Reading a nanobody interface, swap by swap

The target is UPF0102 protein DDY38_10335 from a Bacillota bacterium: MVAVPCTVAPSGVWSMNKQAVGKKGEEFAMATARAEGYQVIEHNYRCPLGEIDLILQKGDIVVFAEVKTRRGDSFGEAWESVTESKQERIRRVAAWYVRERDLCQCTFRFDVFSIHIERQPCQYRWFKDAF

The starting nanobody, numbered sequentially rather than by an antibody scheme, is: QVQLVESGGGLVQAGGSLRLSCAASGSVSGILLMGWYRQAPGKQRELVAAIYIGNVLEYADSVKGRFTISRDNAKNTVYLQMNSLKPGDTAVYYCNLLQLRRGIILNYWGQGTQVTVSS

Modelled complex:
């Protein structure tokens, strides 16, 4: 049997799988966005055309954000850019979202959060208008 | 900054075909989608078909199997091939374009072209 672990491991680094690492990064990004006055409108938005990690709003600015999470000890590299293919998909999902919600009166921005969750303090960069 | 010019509307008998064209000109970078809406008298404007960046297609259920949207990227032109037309397809058809430009999504509409399907 392969059971989903329900127990908290003694070490956060060793116990966290890829999904758990990603969720921690997204939680940090949401907290950071809220600290700057953004409201989190959608977390893990899905439509037939794809997914967006975060949709944020502050006033008439709507932000479509990709969250990239890295554990420094495991990989040793920073990966901060979003591929052209992923940018196209995010833009396509954003178009779906804008039409579905009738948001053409808003200003839109595409951001990237780059987060190293196993550093103390947690290190991040928020690339506004990244693509 | 983007201008949309529709053509191809007209009068056709039920069962017939028409092909609509919409040419986009001007500052045409950053197109997120091009598509067609229609509005019959006394009804709200409704989506007919759209083509998104990456050539992902969407159709209204009422036109699936009868209408085909396509795009000529070299001419920035979108086409709507309408086959097996029914009187219920009678409407003004509007070309629509969403463009991302410097953080703004701009929504452009054509002037509309009349399609009339007689019984």

Every structure and every effect on binding described here is a computational prediction, not a measurement.

Is the binder likely to gain or lose affinity with I to P at position 53, E to Q at 58, I to F at 105 and N to F at 107?

Result: Likely to lose a great deal, so the starting design remains the reference, the best so far on which each mutant is built. In it, I53 makes a backbone hydrogen bond to target R92, E58 forms a salt bridge with target R99, I105 rests on target V98 and F108, and N107 meets target C104. The mutant has no reliable placement, and no single swap can be blamed.

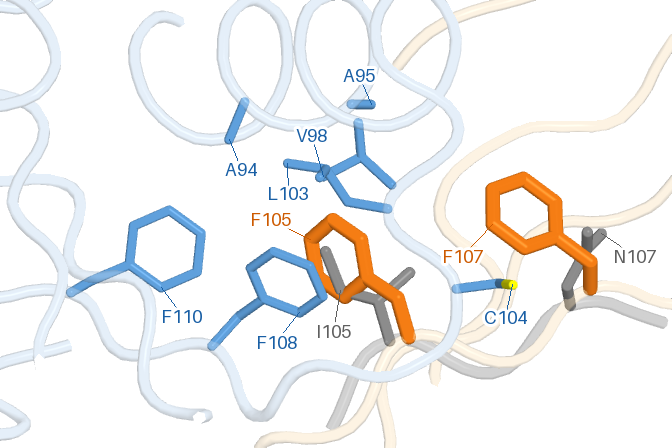
The swaps at 105 and 107 near target V98, C104 and F108, with old side chains gray, new ones orange and target residues blue. Here and below, any dashes link polar atoms that lie close in one sampled model; some don't hold up in repeat predictions, and the text doesn't count them.

Do Y to N at position 52 and E to R at 58 strengthen or weaken the modelled complex?

Result: They weaken it sharply in the prediction. Binder Y52 lies against target L49, R92, A95 and W96 and hydrogen-bonds to target R99. Asparagine probably cannot cover that patch, while arginine at 58 would confront target R99 with a like charge. No dependable pose emerges.

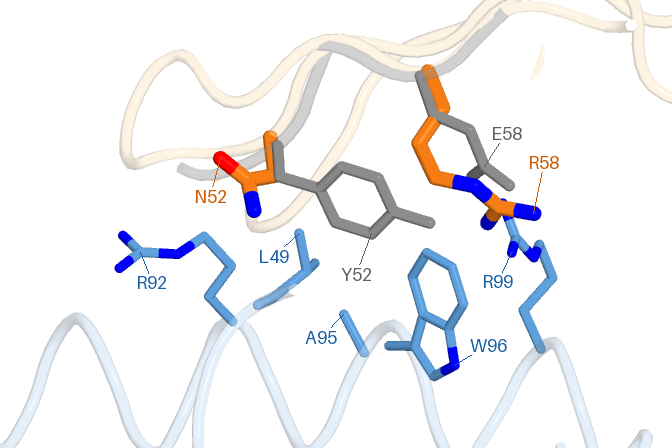
The swaps at 52 and 58, overlaid on the reference pose, near target W96 and R99.

Before L to F at position 32 and G to S at 54 go on an order sheet, are they expected to hurt binding?

Result: Yes, predicted binding suffers badly. Binder L32 sits against target R91 and A95, and G54 grazes target E88 and R92. Both swaps add bulk beside a helix, so crowding may explain why the mutant cannot be placed with confidence.

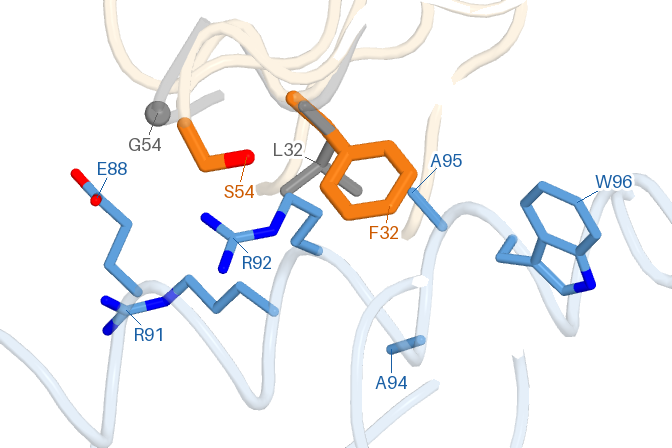
The swaps at 32 and 54, overlaid on the reference pose, near target E88, R91 and A95.

With Y to F at position 52 and L to G at 98, is the binder predicted to become less sticky?

Result: Yes, far less sticky in the model, with no trustworthy pose. Phenylalanine keeps the ring but lacks the hydroxyl that probably bonds to target R99. Binder L98 only brushes target A95 and C104, though glycine there could loosen the base of CDR3, the third binding loop.

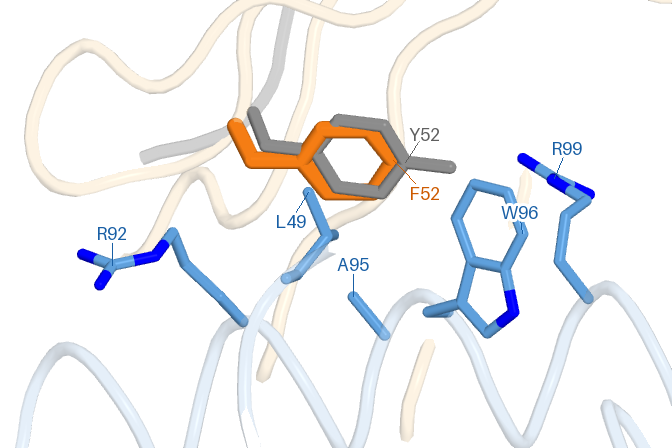
Y to F at position 52, among target L49, W96 and R99.

Could I to R at position 105 and N to F at 107 boost predicted affinity?

Result: No, they likely reduce it greatly, and the binding geometry becomes uncertain. Arginine would bring charge to the greasy patch of target V98 and F108 that suits isoleucine. Phenylalanine may also be too large for the spot beside target C104.

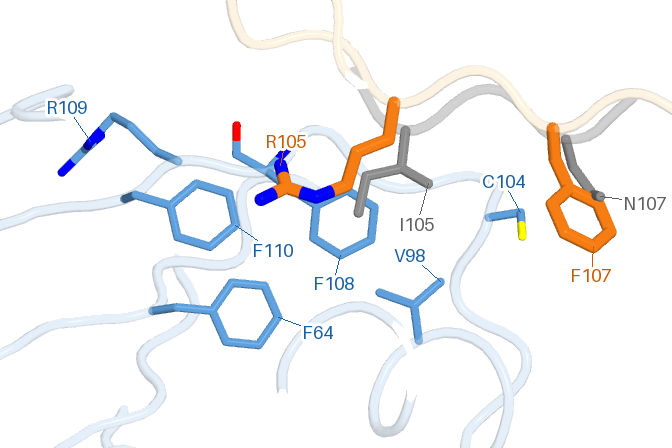
The swaps at 105 and 107, overlaid on the reference pose, near target V98, C104 and F108.

Is a mutant with V to Y at position 56 and N to T at 107 likely to gain or lose affinity?

Result: Likely to gain, and it becomes the reference. Valine touches only target R92, whereas tyrosine also reaches target L49. Threonine keeps the contact with target C104, although binder I53 loses its backbone hydrogen bond to target R92. The ring's wider coverage is a plausible cause, but the swaps are not tested separately.

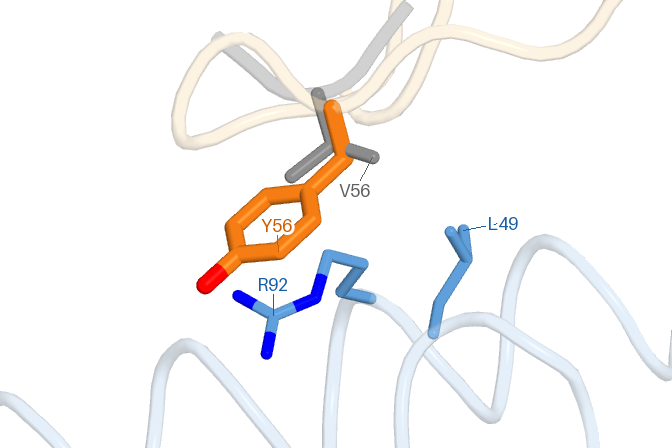
V to Y at position 56, beside target L49 and R92.

Do Y to H at position 56, E to F at 58, I to T at 104 and I to D at 105 strengthen or weaken the modelled complex?

Result: They are predicted to weaken it severely, leaving no credible pose. Binder I104 has no steady contact to lose. The other swaps shrink the ring over target L49, remove the acid paired with target R99 and offer a charge to nonpolar target V98 and F108. Any of these could be costly.

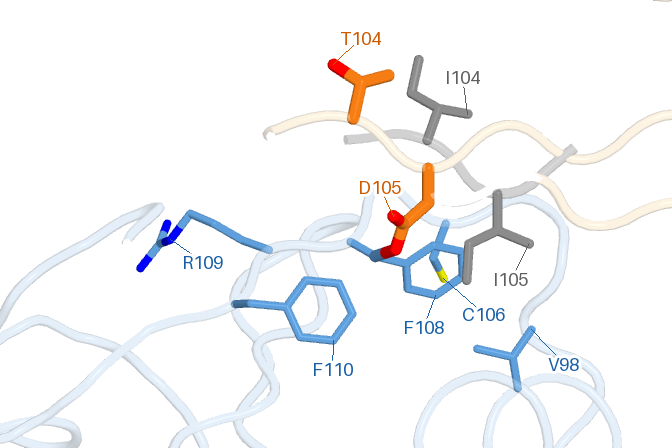
The swaps at 104 and 105, near target V98, C106 and F108.

Before ordering I to V at position 31, N to D at 55, L to P at 57 and R to V at 101, should we expect them to hurt binding?

Result: No, they are predicted to help, and all four join the reference. None of these positions holds a steady target contact before or after, but binder I53 regains its backbone hydrogen bond to target R92. Direct contacts do not explain the gain; an effect on loop shape is possible.

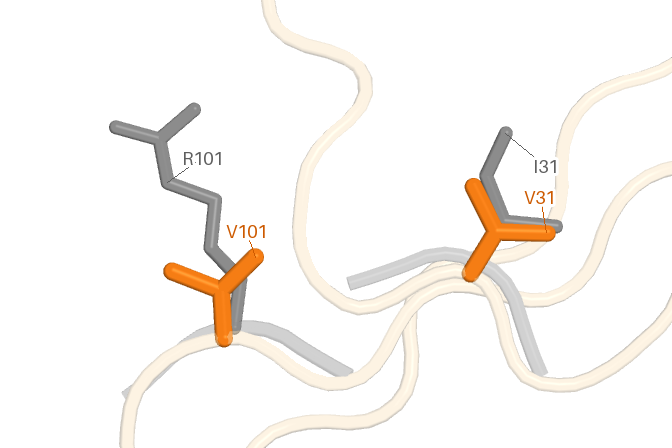
The swaps at 31 and 101, with no target residue close enough to draw.

Does the modelled binder become less sticky with L to R at position 33, G to K at 54, Y to Q at 56 and T to F at 107?

Result: Yes, much less sticky by prediction, and its placement is unresolved. Binder L33 leans on target R99 and G54 lies near target R92, so new positive charges there may be repelled. The mutant also gives up the ring against target L49 and adds bulk beside target C104.

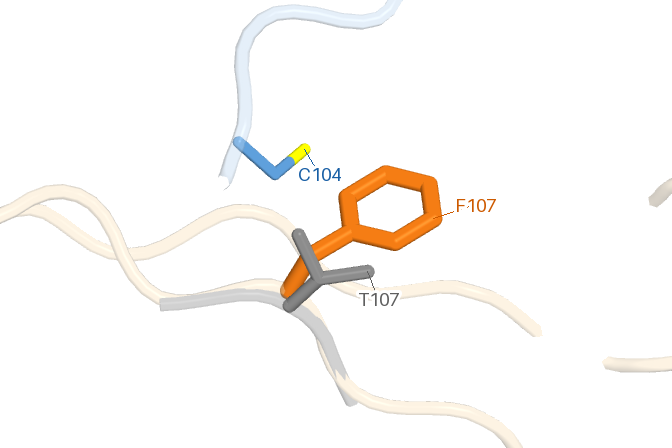
T to F at position 107, overlaid on the reference pose, beside target C104.

Could L to Y at position 32 and Y to D at 56 boost computed affinity?

Result: No, they likely cut it steeply. Binder L32 rests on target A95, where tyrosine may be too bulky, and aspartate is a poor substitute for a ring lying on target L49 and R92. Without a reliable mutant pose, both explanations remain inferences.

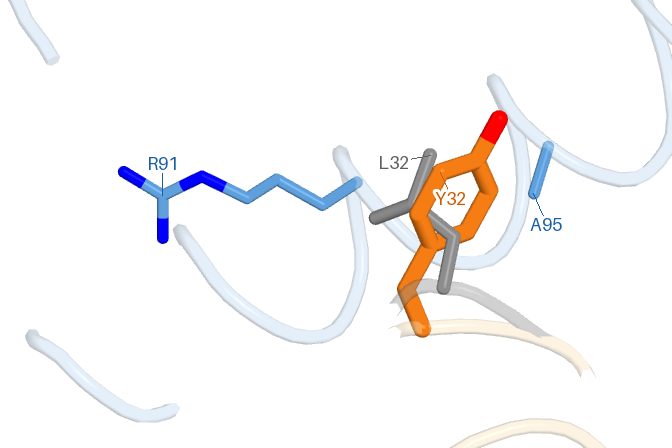
L to Y at position 32, overlaid on the reference pose, near target R91 and A95.

Is affinity likely to rise or fall with L to I at position 32, Y to V at 52, I to F at 105 and T to V at 107?

Result: Likely to fall a long way, with no convincing pose. Valine at 52 cannot reproduce tyrosine's broad contact or its hydrogen bond to target R99. The other swaps alter side chains that meet target A95, V98, C104 and F108. Every replacement is hydrophobic, which suggests that greasiness alone is not enough.

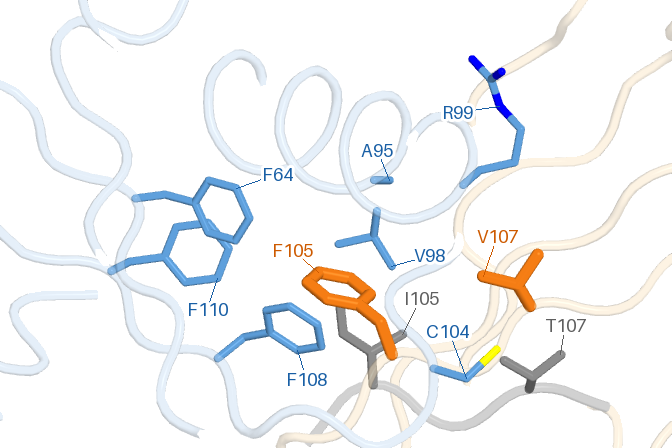
The swaps at 105 and 107, near target V98, C104 and F108.

Do L to M at position 33, Y to L at 56, L to I at 98 and G to D at 103 strengthen or weaken the predicted complex?

Result: They weaken it greatly in the model. Binder M33 still meets target R99 and D103 keeps the backbone bond to target F108, but L56 misses target L49 and I98 only skims target V98. Binder L100 leaves target F110, and I53 loses its bond to target R92. New contacts, including a backbone bond from binder I105 to target C106, apparently do not compensate.

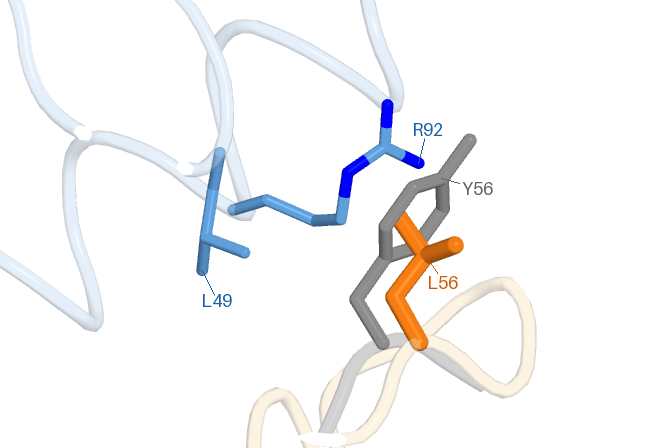
Y to L at position 56, with target L49 and R92.

Before E to L at position 58 and I to W at 105 are ordered, are they predicted to hurt binding?

Result: Yes, computed binding suffers heavily, and no pose is dependable. Binder E58 lies on target W96 and pairs with target R99; leucine cannot make that salt bridge. Tryptophan may overfill the space that I105 occupies against target V98 and F108.

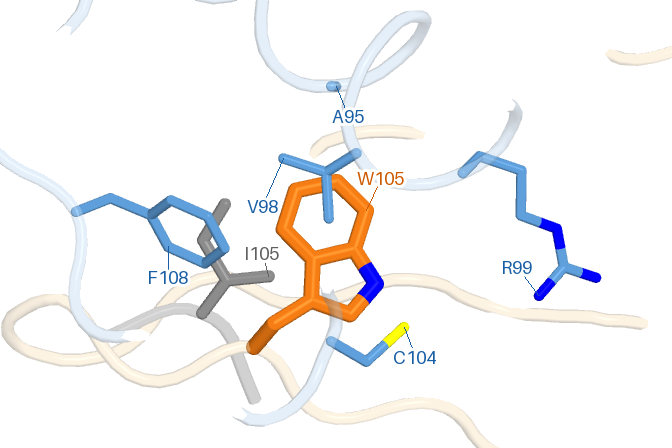
I to W at position 105, near target V98 and F108.

With I to E at position 53 and L to W at 98, is the binder expected to become less sticky?

Result: No, it is predicted to be stickier, and this mutant becomes the reference. Position 53 trades its contacts with target R92 for a salt bridge to target R91, despite staying against the like-charged target E88. Tryptophan keeps leucine's contact with target V98 and adds target R99 and C104. Elsewhere, binder G54 gains a backbone hydrogen bond to target E88, L32 reaches target R91 and I104 meets target T107, while binder L47 leaves target R99. Either swap, or both, could supply the gain.

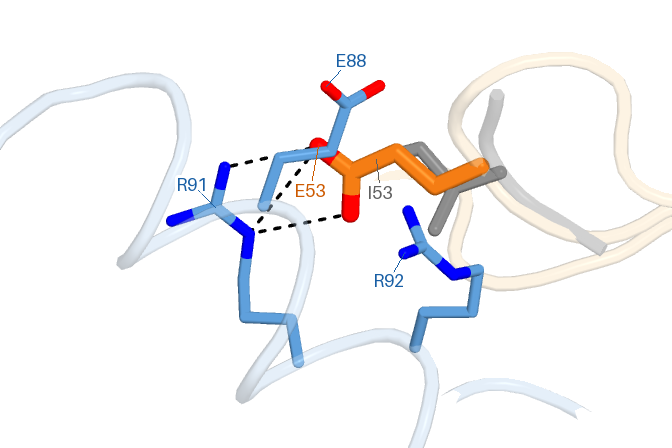
I to E at position 53, among target E88, R91 and R92.

Could L to R at position 33 and Y to I at 52 boost modelled binding?

Result: No, they likely reduce it drastically, and the mutant cannot be placed reliably. Binder L33 now only grazes target A95, but arginine would add positive charge near an arginine-rich helix. Isoleucine at 52 offers neither the ring that meets target W96 nor a hydroxyl for target R99.

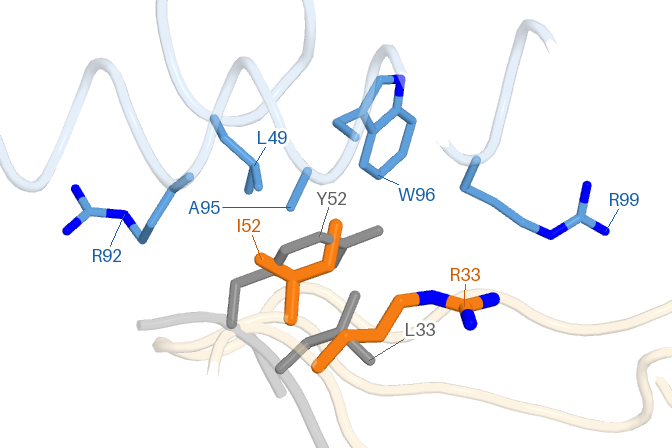
The swaps at 33 and 52, near target A95, W96 and R99.

Is the binder likely to gain or lose affinity with L to M at position 33 and L to G at 100?

Result: Likely to lose affinity. Glycine removes the side chain resting on target F110, and methionine finds no steady partner. Binder L32 also leaves target R91 and A95, and Y52 leaves target R92. These losses seem to outweigh additions such as a hydrogen bond from binder Y56 to target R92.

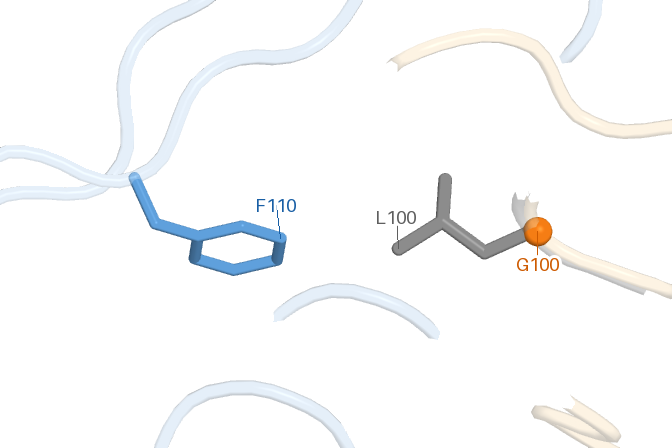
L to G at position 100, with target F110.

Do G to N at position 54 and T to E at 107 strengthen or weaken the computed complex?

Result: They are predicted to weaken it. Asparagine lies against target R92 and lacks glycine's backbone bond to target E88, while position 107 still only brushes target C104. Binder E53 gains a salt bridge to target R92, but Y52 loses that residue and L32 loses target R91. A side chain at 54 may disturb how the loop sits.

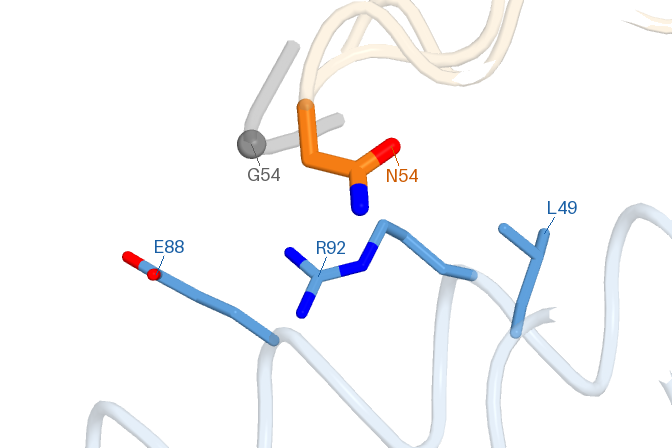
G to N at position 54, near target L49, E88 and R92.

Before Y to W at position 52 and G to F at 103 go on an order sheet, are they likely to hurt binding?

Result: Yes, predicted binding suffers greatly. The binder shifts position, and neither new residue holds a steady contact. The network around binder Y52 disappears, as do the backbone bonds from G103 to target F108 and from G54 to target E88. One or both larger side chains may not fit the original site.

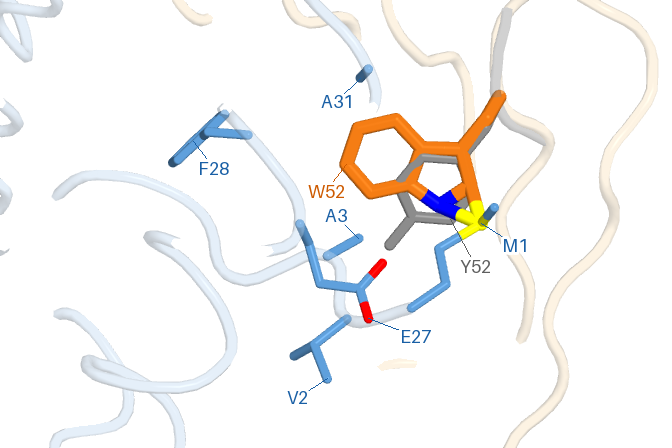
Y to W at position 52, with the reference binder overlaid on the mutant's pose, near target M1, E27 and F28.

The best design overall, predicted to bind far better than the start, is: QVQLVESGGGLVQAGGSLRLSCAASGSVSGVLLMGWYRQAPGKQRELVAAIYEGDYPEYADSVKGRFTISRDNAKNTVYLQMNSLKPGDTAVYYCNLWQLVRGIILTYWGQGTQVTVSS

It carries I to V at position 31, I to E at 53, N to D at 55, V to Y at 56, L to P at 57, L to W at 98, R to V at 101 and N to T at 107.

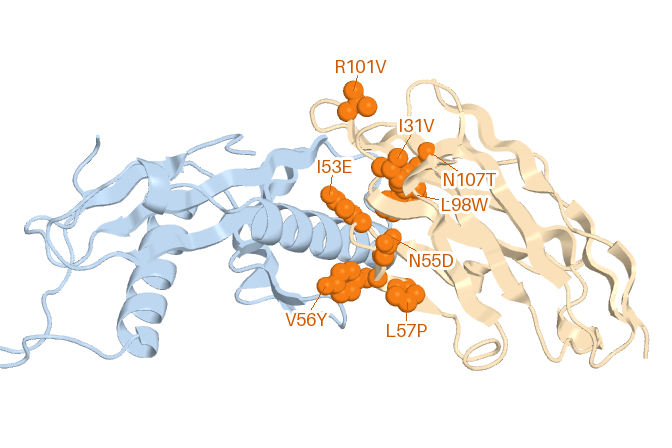
The final complex, with the target pale blue, the binder pale orange and side chains that differ from the start as orange spheres.

The predictions favor a binder that meets the target's arginine-rich helix with rings and acids. Binder Y52 covers target L49, R92, A95 and W96 and bonds to target R99, with Y56 alongside. Binder E58 and E53 pair with target R99 and R91 respectively, L32 rests on target R91 and A95, and G54 offers its backbone to target E88.

In CDR3, they favor well-fitted hydrophobic side chains: W98 against target V98, R99 and C104, L100 on target F110, I104 on target T107, and I105 on target V98 and F108. Binder G103 pairs backbone to backbone with target F108.

They disfavor replacing binder Y52 or E58, adding positive charge at 33 or 54, stripping the side chain from 100, placing charge at 105, and putting aromatic rings at 32, 103, 105 or 107. Because every mutant combines swaps, these are patterns across the predictions rather than isolated effects.